# Reshaping a minibinder for an MmcQ/YjbR family protein

Our target was a putative DNA-binding protein of the MmcQ/YjbR family, from Rhodobacterales.

Target sequence: MARPPFRQPDQPVAIDQRKESPHSPFMSRDRVNQICATFPGAEVSDPWGGGHDAWKVCGKMFASMGSVTPGVSVKTDSIETAQMLIDAGVGTKAKYFHRSWINIPLDGDEEELRHRLTVSYDIVRSGLTKKLQNSLPPRGE

Starting minibinder: QDEIEEMIKELEIYLEELKKTKNPEMTRELIEEFEKLRNNEDTTEDDLDDLFAEIGFFLEFPQ

Folding the sequences together gives this model.
């Protein structure tokens, strides 16, 4: 039995409202890279050339995009939060990462993706020493 | 006994996966970092999480 598309947790309203979805995997990846580049002190690393991006703040990874598993892996604040987000259909388990990380599809809701990237950045930044945190501008007041 | 000990056990499992890859230089580097963290009494959960992320990122390359 089909559920109404407007309110389903596994299919946010934004999918049907977009009329055109990006079909190129690199356009969605470009969107993640554009968002991450706005975070203070964020730097991208692709040491193996093409198809892989690791986003870091002061050397600590907060987002990872590889080629084996589609999506972007991001940190959550706990194993319990990660499981709750997986149960809600926001993402899936991020293979090989700590259990507090989830993998979020790139072709899903952009506002959710932006939020998860922001939360991951904030969590990783908050784990830096106070000296390092104070060396960075605020993310956005 | 605490979360750090559990994280170390999980990392050991993933390091065995690293040994099966065709990149011995990166595998050696990640194992060396693991041993450094394991032998340092000041190691934090954030230190171990960063190593998880480096291993996960590397294993997302085609092997």

All structures and binding outcomes here were computed, not measured.

## The target's lysines and Arg99

When D50V+E54D was modeled, the complex with the target was destabilized relative to the start. Both replacements sat on the binder's third helix. Val50 still leaned against the target's Lys60, but could not make the aspartate's hydrogen bond to the backbone of target Met61. The shorter Asp54 gave up a salt bridge to target Lys56 and touched target Trp48 instead. Since they came together, we could not blame either alone.

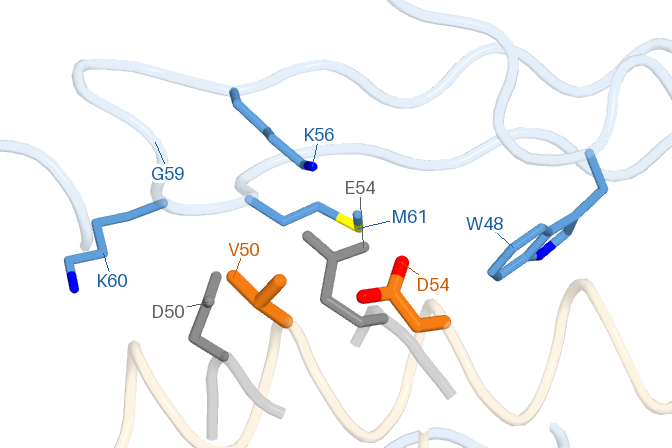
D50V+E54D, with old side chains in gray, new ones in orange, and target residues, including Trp48, Lys56, Lys60 and Met61, in blue. Only one of the repeated predictions is pictured each time, with dashes for its possible hydrogen bonds; the text counts only contacts that most of the models share.

Next came E6R+E10D, on the first helix. Predicted affinity for the target improved, and this became the running best. Asp10 lost the glutamate's salt bridge to target Arg99, and Arg6 brought a like charge near that arginine, which hardly sounded helpful. But the binder's Glu3 now paired with Arg99, and its Phe58 settled against target Trp48. Those indirect gains may have outweighed the costs.

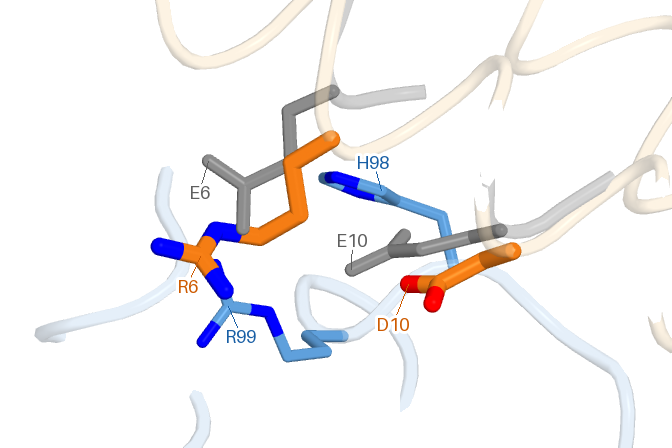
E6R+E10D beside the target's His98 and Arg99.

Back on the third helix, E54K was expected to weaken the complex greatly. The salt bridge to target Lys56 disappeared, and the new lysine found no lasting partner. A positive charge facing a lysine-bearing patch of the target probably added repulsion.

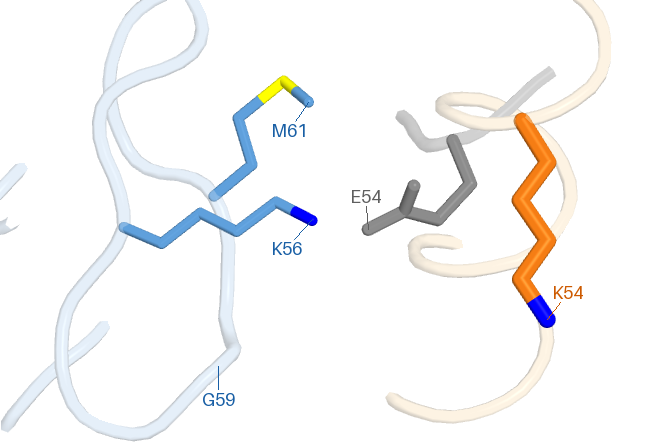
E54K with the target's Lys56, Gly59 and Met61.

## The aromatic surface and its His98 edge

When introduced into this binder, A53L severely impaired predicted binding. The binder's Ala53 had nestled among target Met61, Phe97 and Trp101. With leucine, the binder could not be placed reliably, so there were no new contacts to interpret. The likely trouble was too little room for a larger side chain.

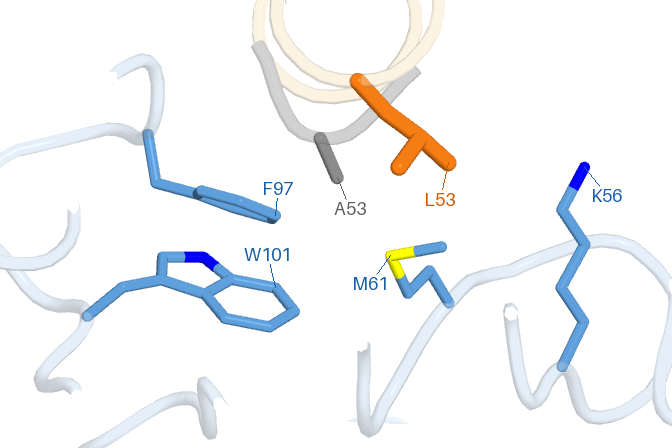
A53L with the target's Lys56, Met61, Phe97 and Trp101.

With G56A, one turn along the helix, binding was expected to increase relative to the running best. Glycine had only grazed the target's Tyr96 and Phe97, whereas alanine's methyl group rested against both. It probably filled a small gap, and alanine also favors a helix more than glycine does. This replacement was carried forward.

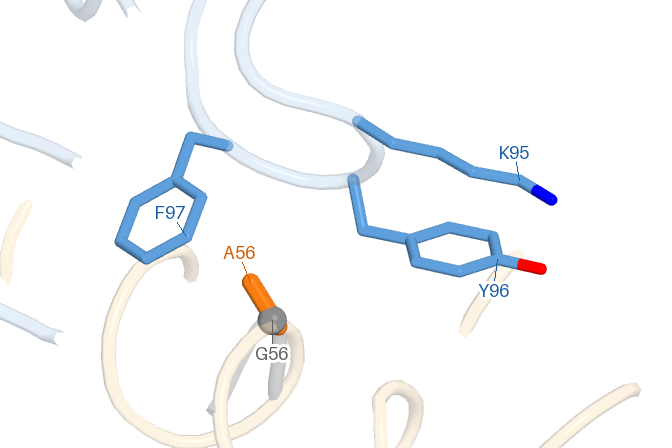
G56A alongside the target's Lys95, Tyr96 and Phe97.

F61Y, in the loop after the third helix, left predicted binding essentially unchanged. Phenylalanine had touched target Trp48 and His52, while tyrosine kept only His52. The added hydroxyl brought no evident benefit, and phenylalanine stayed.

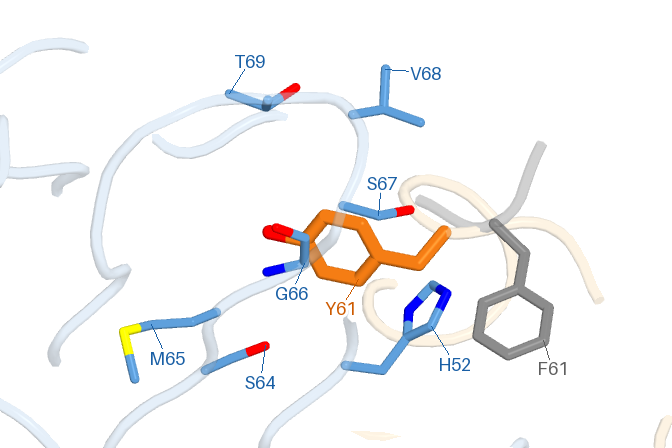
F61Y near the target's His52 and its stretch from Ser64 to Thr69.

When E3V was modeled, the complex was strongly destabilized. Near the start of the first helix, the binder's Glu3 had made a hydrogen bond to target His98 and a salt bridge to target Arg99. Valine could make neither, which suggested that this carboxylate was an important anchor.

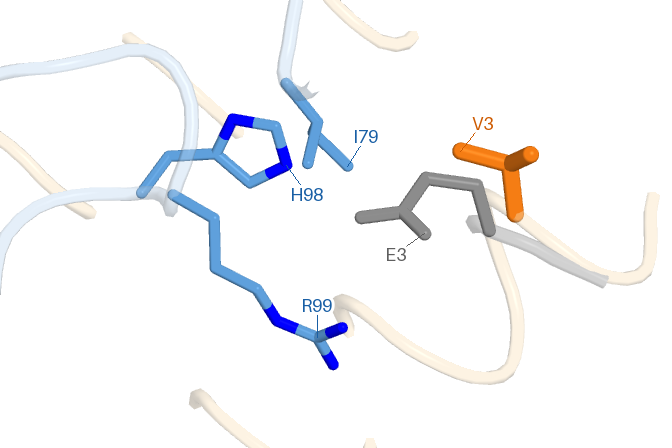
E3V with the target's Ile79, His98 and Arg99.

Then came M7H, a turn away. Predicted affinity worsened sharply. Histidine lay against target His98, as methionine had, but the binder's Glu3 lost its links to both His98 and Arg99 of the target. The flexible, nonpolar methionine may have allowed a fit that a rigid, polar ring disturbed.

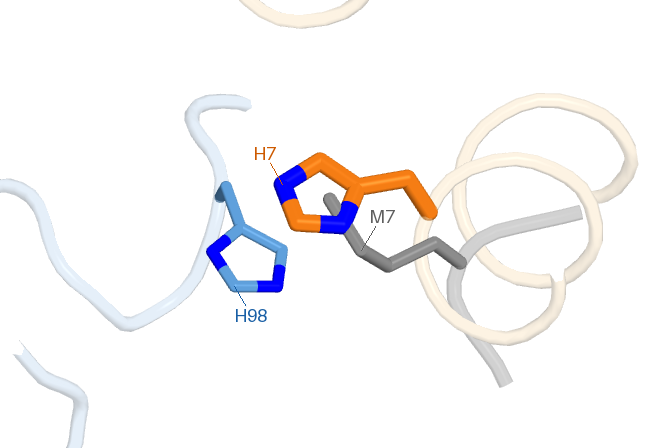
M7H next to the target's His98.

On the third helix, F52Q was expected to strengthen the complex greatly. Phenylalanine had rested against target Phe97 and His98. Glutamine preserved those contacts and added hydrogen bonds to the backbone of target Tyr96 and Phe97. Notice the chemistry: even an aromatic stretch has polar backbone groups, and an amide can engage them in a way a phenyl ring cannot. That probably explained the gain, and Gln52 joined the running best.

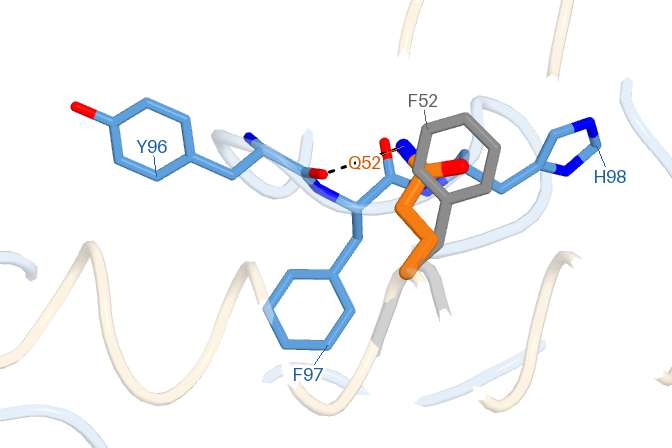
F52Q with the target's Tyr96, Phe97 and His98.

## Along the binder's helices and tail

Introduced into this binder, D50S had no appreciable effect on predicted binding. In the running best, Asp50 both touched target Lys60 and formed a salt bridge with it. Serine kept only the touch, and the binder's Asp46 also lost its pairing with target Lys75. Apparently these charge pairs were dispensable here, though without a gain the aspartate stayed.

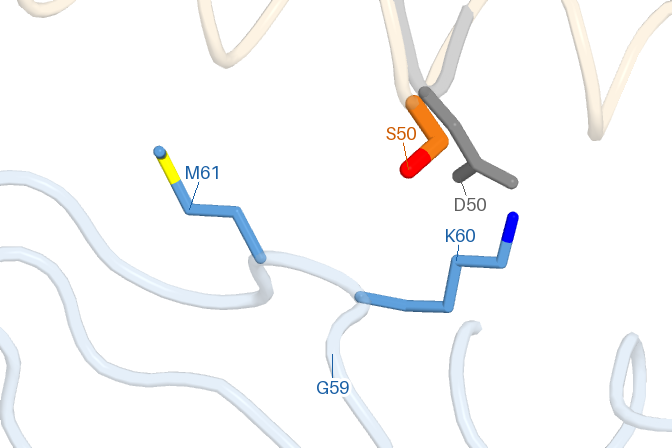
D50S beside the target's Gly59, Lys60 and Met61.

With F57L, binding was expected to decrease relative to the running best. The binder's Phe57 had spanned target Pro47, His52, Asp53, Ala54 and Met61. Leucine reached only Pro47 and His52, though its backbone gained a hydrogen bond to the latter. The binder's Glu60 also lost hydrogen bonds to target Ser67 and Thr69. The broad ring seemed to fill this site better.

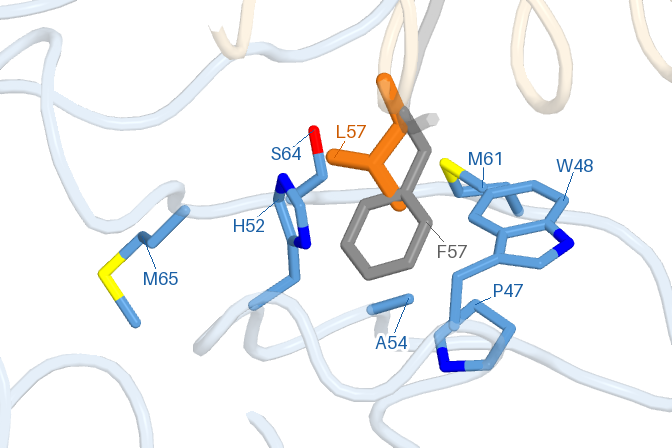
F57L among target residues including Pro47, Trp48, His52, Ala54 and Met61.

E32A left predicted binding about where it was. On the binder's second helix, neither the glutamate nor the alanine engaged the target consistently, so there was presumably little to gain or lose. The replacement was not kept.

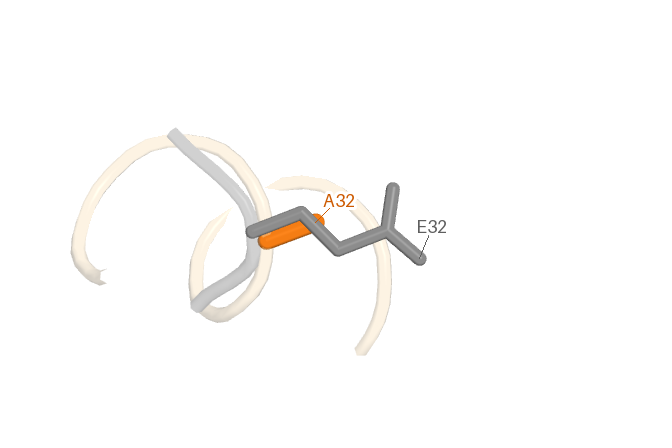
E32A, with no target residue close enough to be drawn.

When F58N was modeled, the complex was largely unaffected. The binder's Phe58 had leaned on target Trp48, which asparagine merely brushed. That aromatic contact apparently contributed little, in contrast to those of the neighboring Phe57. The running best stood.

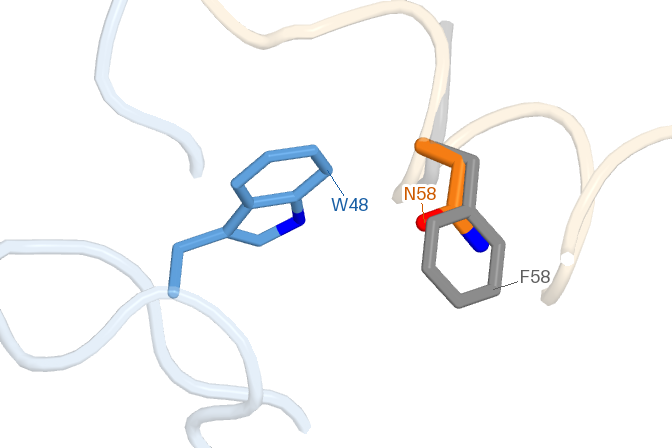
F58N near the target's Trp48.

F61Y then returned, now in a binder carrying Gln52. Predicted affinity was maintained. This time tyrosine kept the contacts with both target Trp48 and His52, while the binder's Glu60 lost a backbone hydrogen bond to target Ser67. Either ring seemed acceptable, and phenylalanine remained.

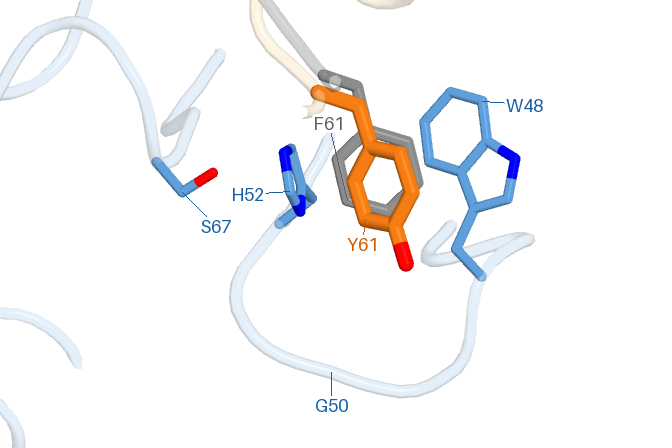
F61Y with the target's Trp48, Gly50, His52 and Ser67.

## Charged positions and the Met61 pocket

E12K+E54D was expected to leave the complex about as stable as before. Binder position 12, on the first helix, had no persistent target contact with either residue. Asp54 held the salt bridge to target Lys56, unlike in the earlier design with Val50. So the shorter acid appeared tolerable in this setting, but neither replacement was carried forward.

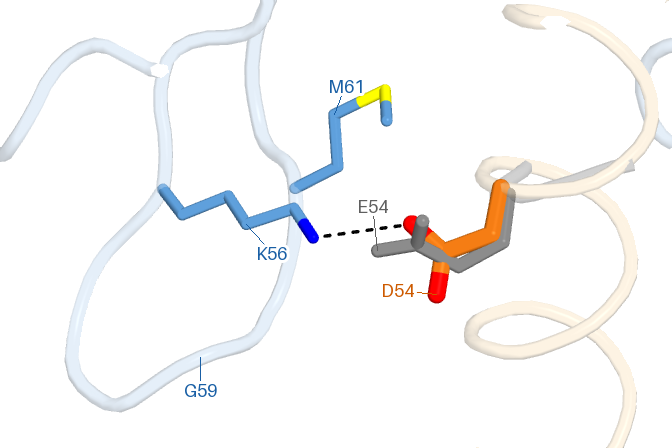
E54D beside the target's Lys56, Gly59 and Met61.

When introduced again, now alongside Ala56 and Gln52, A53L greatly impaired predicted binding. Here we could inspect the contacts. Leucine touched target Met61, Phe97 and Trp101, just as alanine had, but its neighbors suffered. The binder's Asp49 lost its hydrogen bond and packing with target Trp101, and its Asp46 lost the salt bridge to target Lys75. The extra bulk may have wedged that end of the helix away.

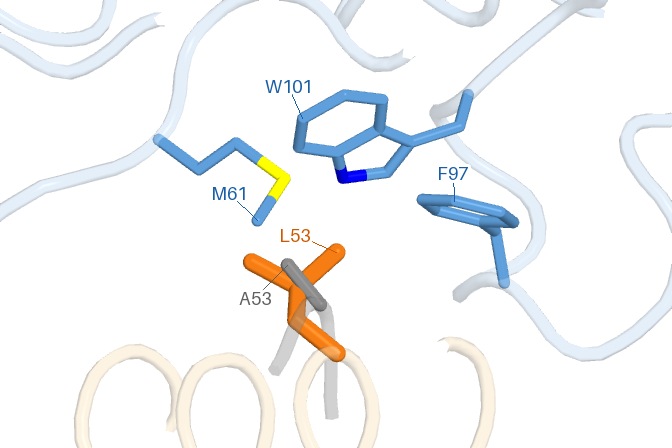
A53L among the target's Met61, Phe97 and Trp101.

With E3K, binding was expected to fall below that of the running best. Lysine kept neither the hydrogen bond to target His98 nor the salt bridge to target Arg99. Because uncharged valine had also been harmful here, losing the carboxylate was a simpler explanation than repulsion alone.

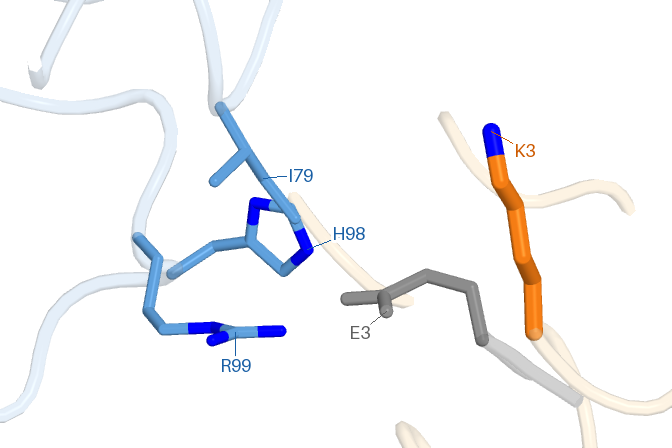
E3K near the target's Ile79, His98 and Arg99.

E54V left predicted binding roughly unchanged and was not kept. Valine gave up the salt bridge to target Lys56 and only skimmed target Met61. Now compare the variants at this binder position: removing the charge was tolerated, while reversing it was very costly. Avoiding a positive charge seemed to matter more than keeping the bridge.

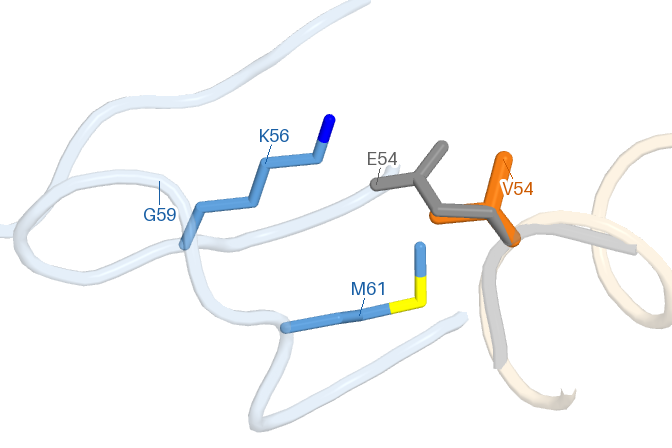
E54V with the target's Lys56, Gly59 and Met61.

When E25K+K36R was modeled, the complex was essentially unaffected. Both positions lay on the binder's second helix, without a lasting target contact before or after. The binder's Arg6 came to rest against target Arg99, to no evident advantage, and the pair was set aside.

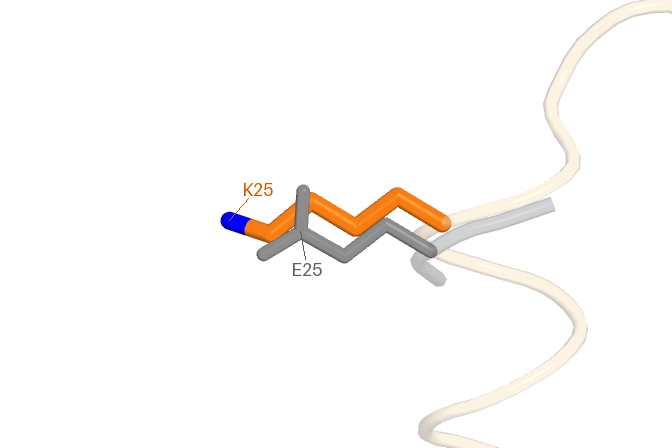
E25K, with no target residue near enough to appear.

## The interface as a whole

The best design overall carried E6R+E10D+G56A+F52Q, and it was predicted to bind far better than the starting minibinder.

Final sequence: QDEIERMIKDLEIYLEELKKTKNPEMTRELIEEFEKLRNNEDTTEDDLDDLQAEIAFFLEFPQ

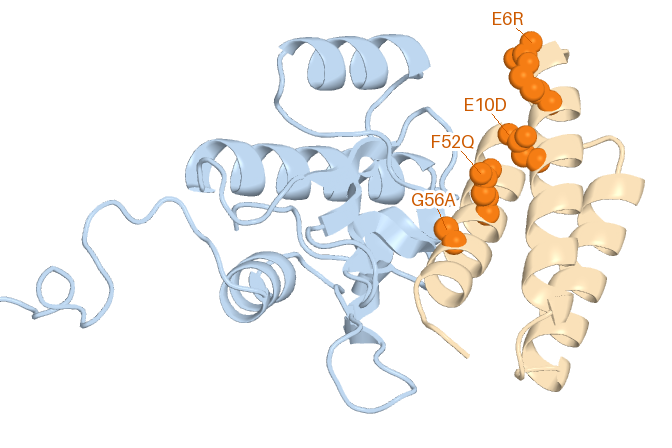
The whole final complex, with the target in pale blue, the binder in pale orange, and side chains that differ from the start as orange spheres.

So what did this target want? On the binder's third helix, the predictions favored close matching of size: alanine at 53 against target Met61, Phe97 and Trp101, alanine at 56 against target Tyr96 and Phe97, and a broad phenylalanine at 57 across the site around target His52. At binder position 52, they strongly favored glutamine, whose amide reached the target's backbone.

On the first helix, they favored glutamate at 3, facing target His98 and Arg99, with methionine nearby at 7. The binder's Arg6 and Asp10 were favored as a pair, their separate roles unresolved. Binder positions 50, 58 and 61 allowed some latitude, as did the sites tried away from the target.

Finally, the predictions argued against these choices in the binder: leucine's bulk at 53, a positive charge at 54, histidine at 7, trading the ring at 57 for leucine, and giving up the acid at 3.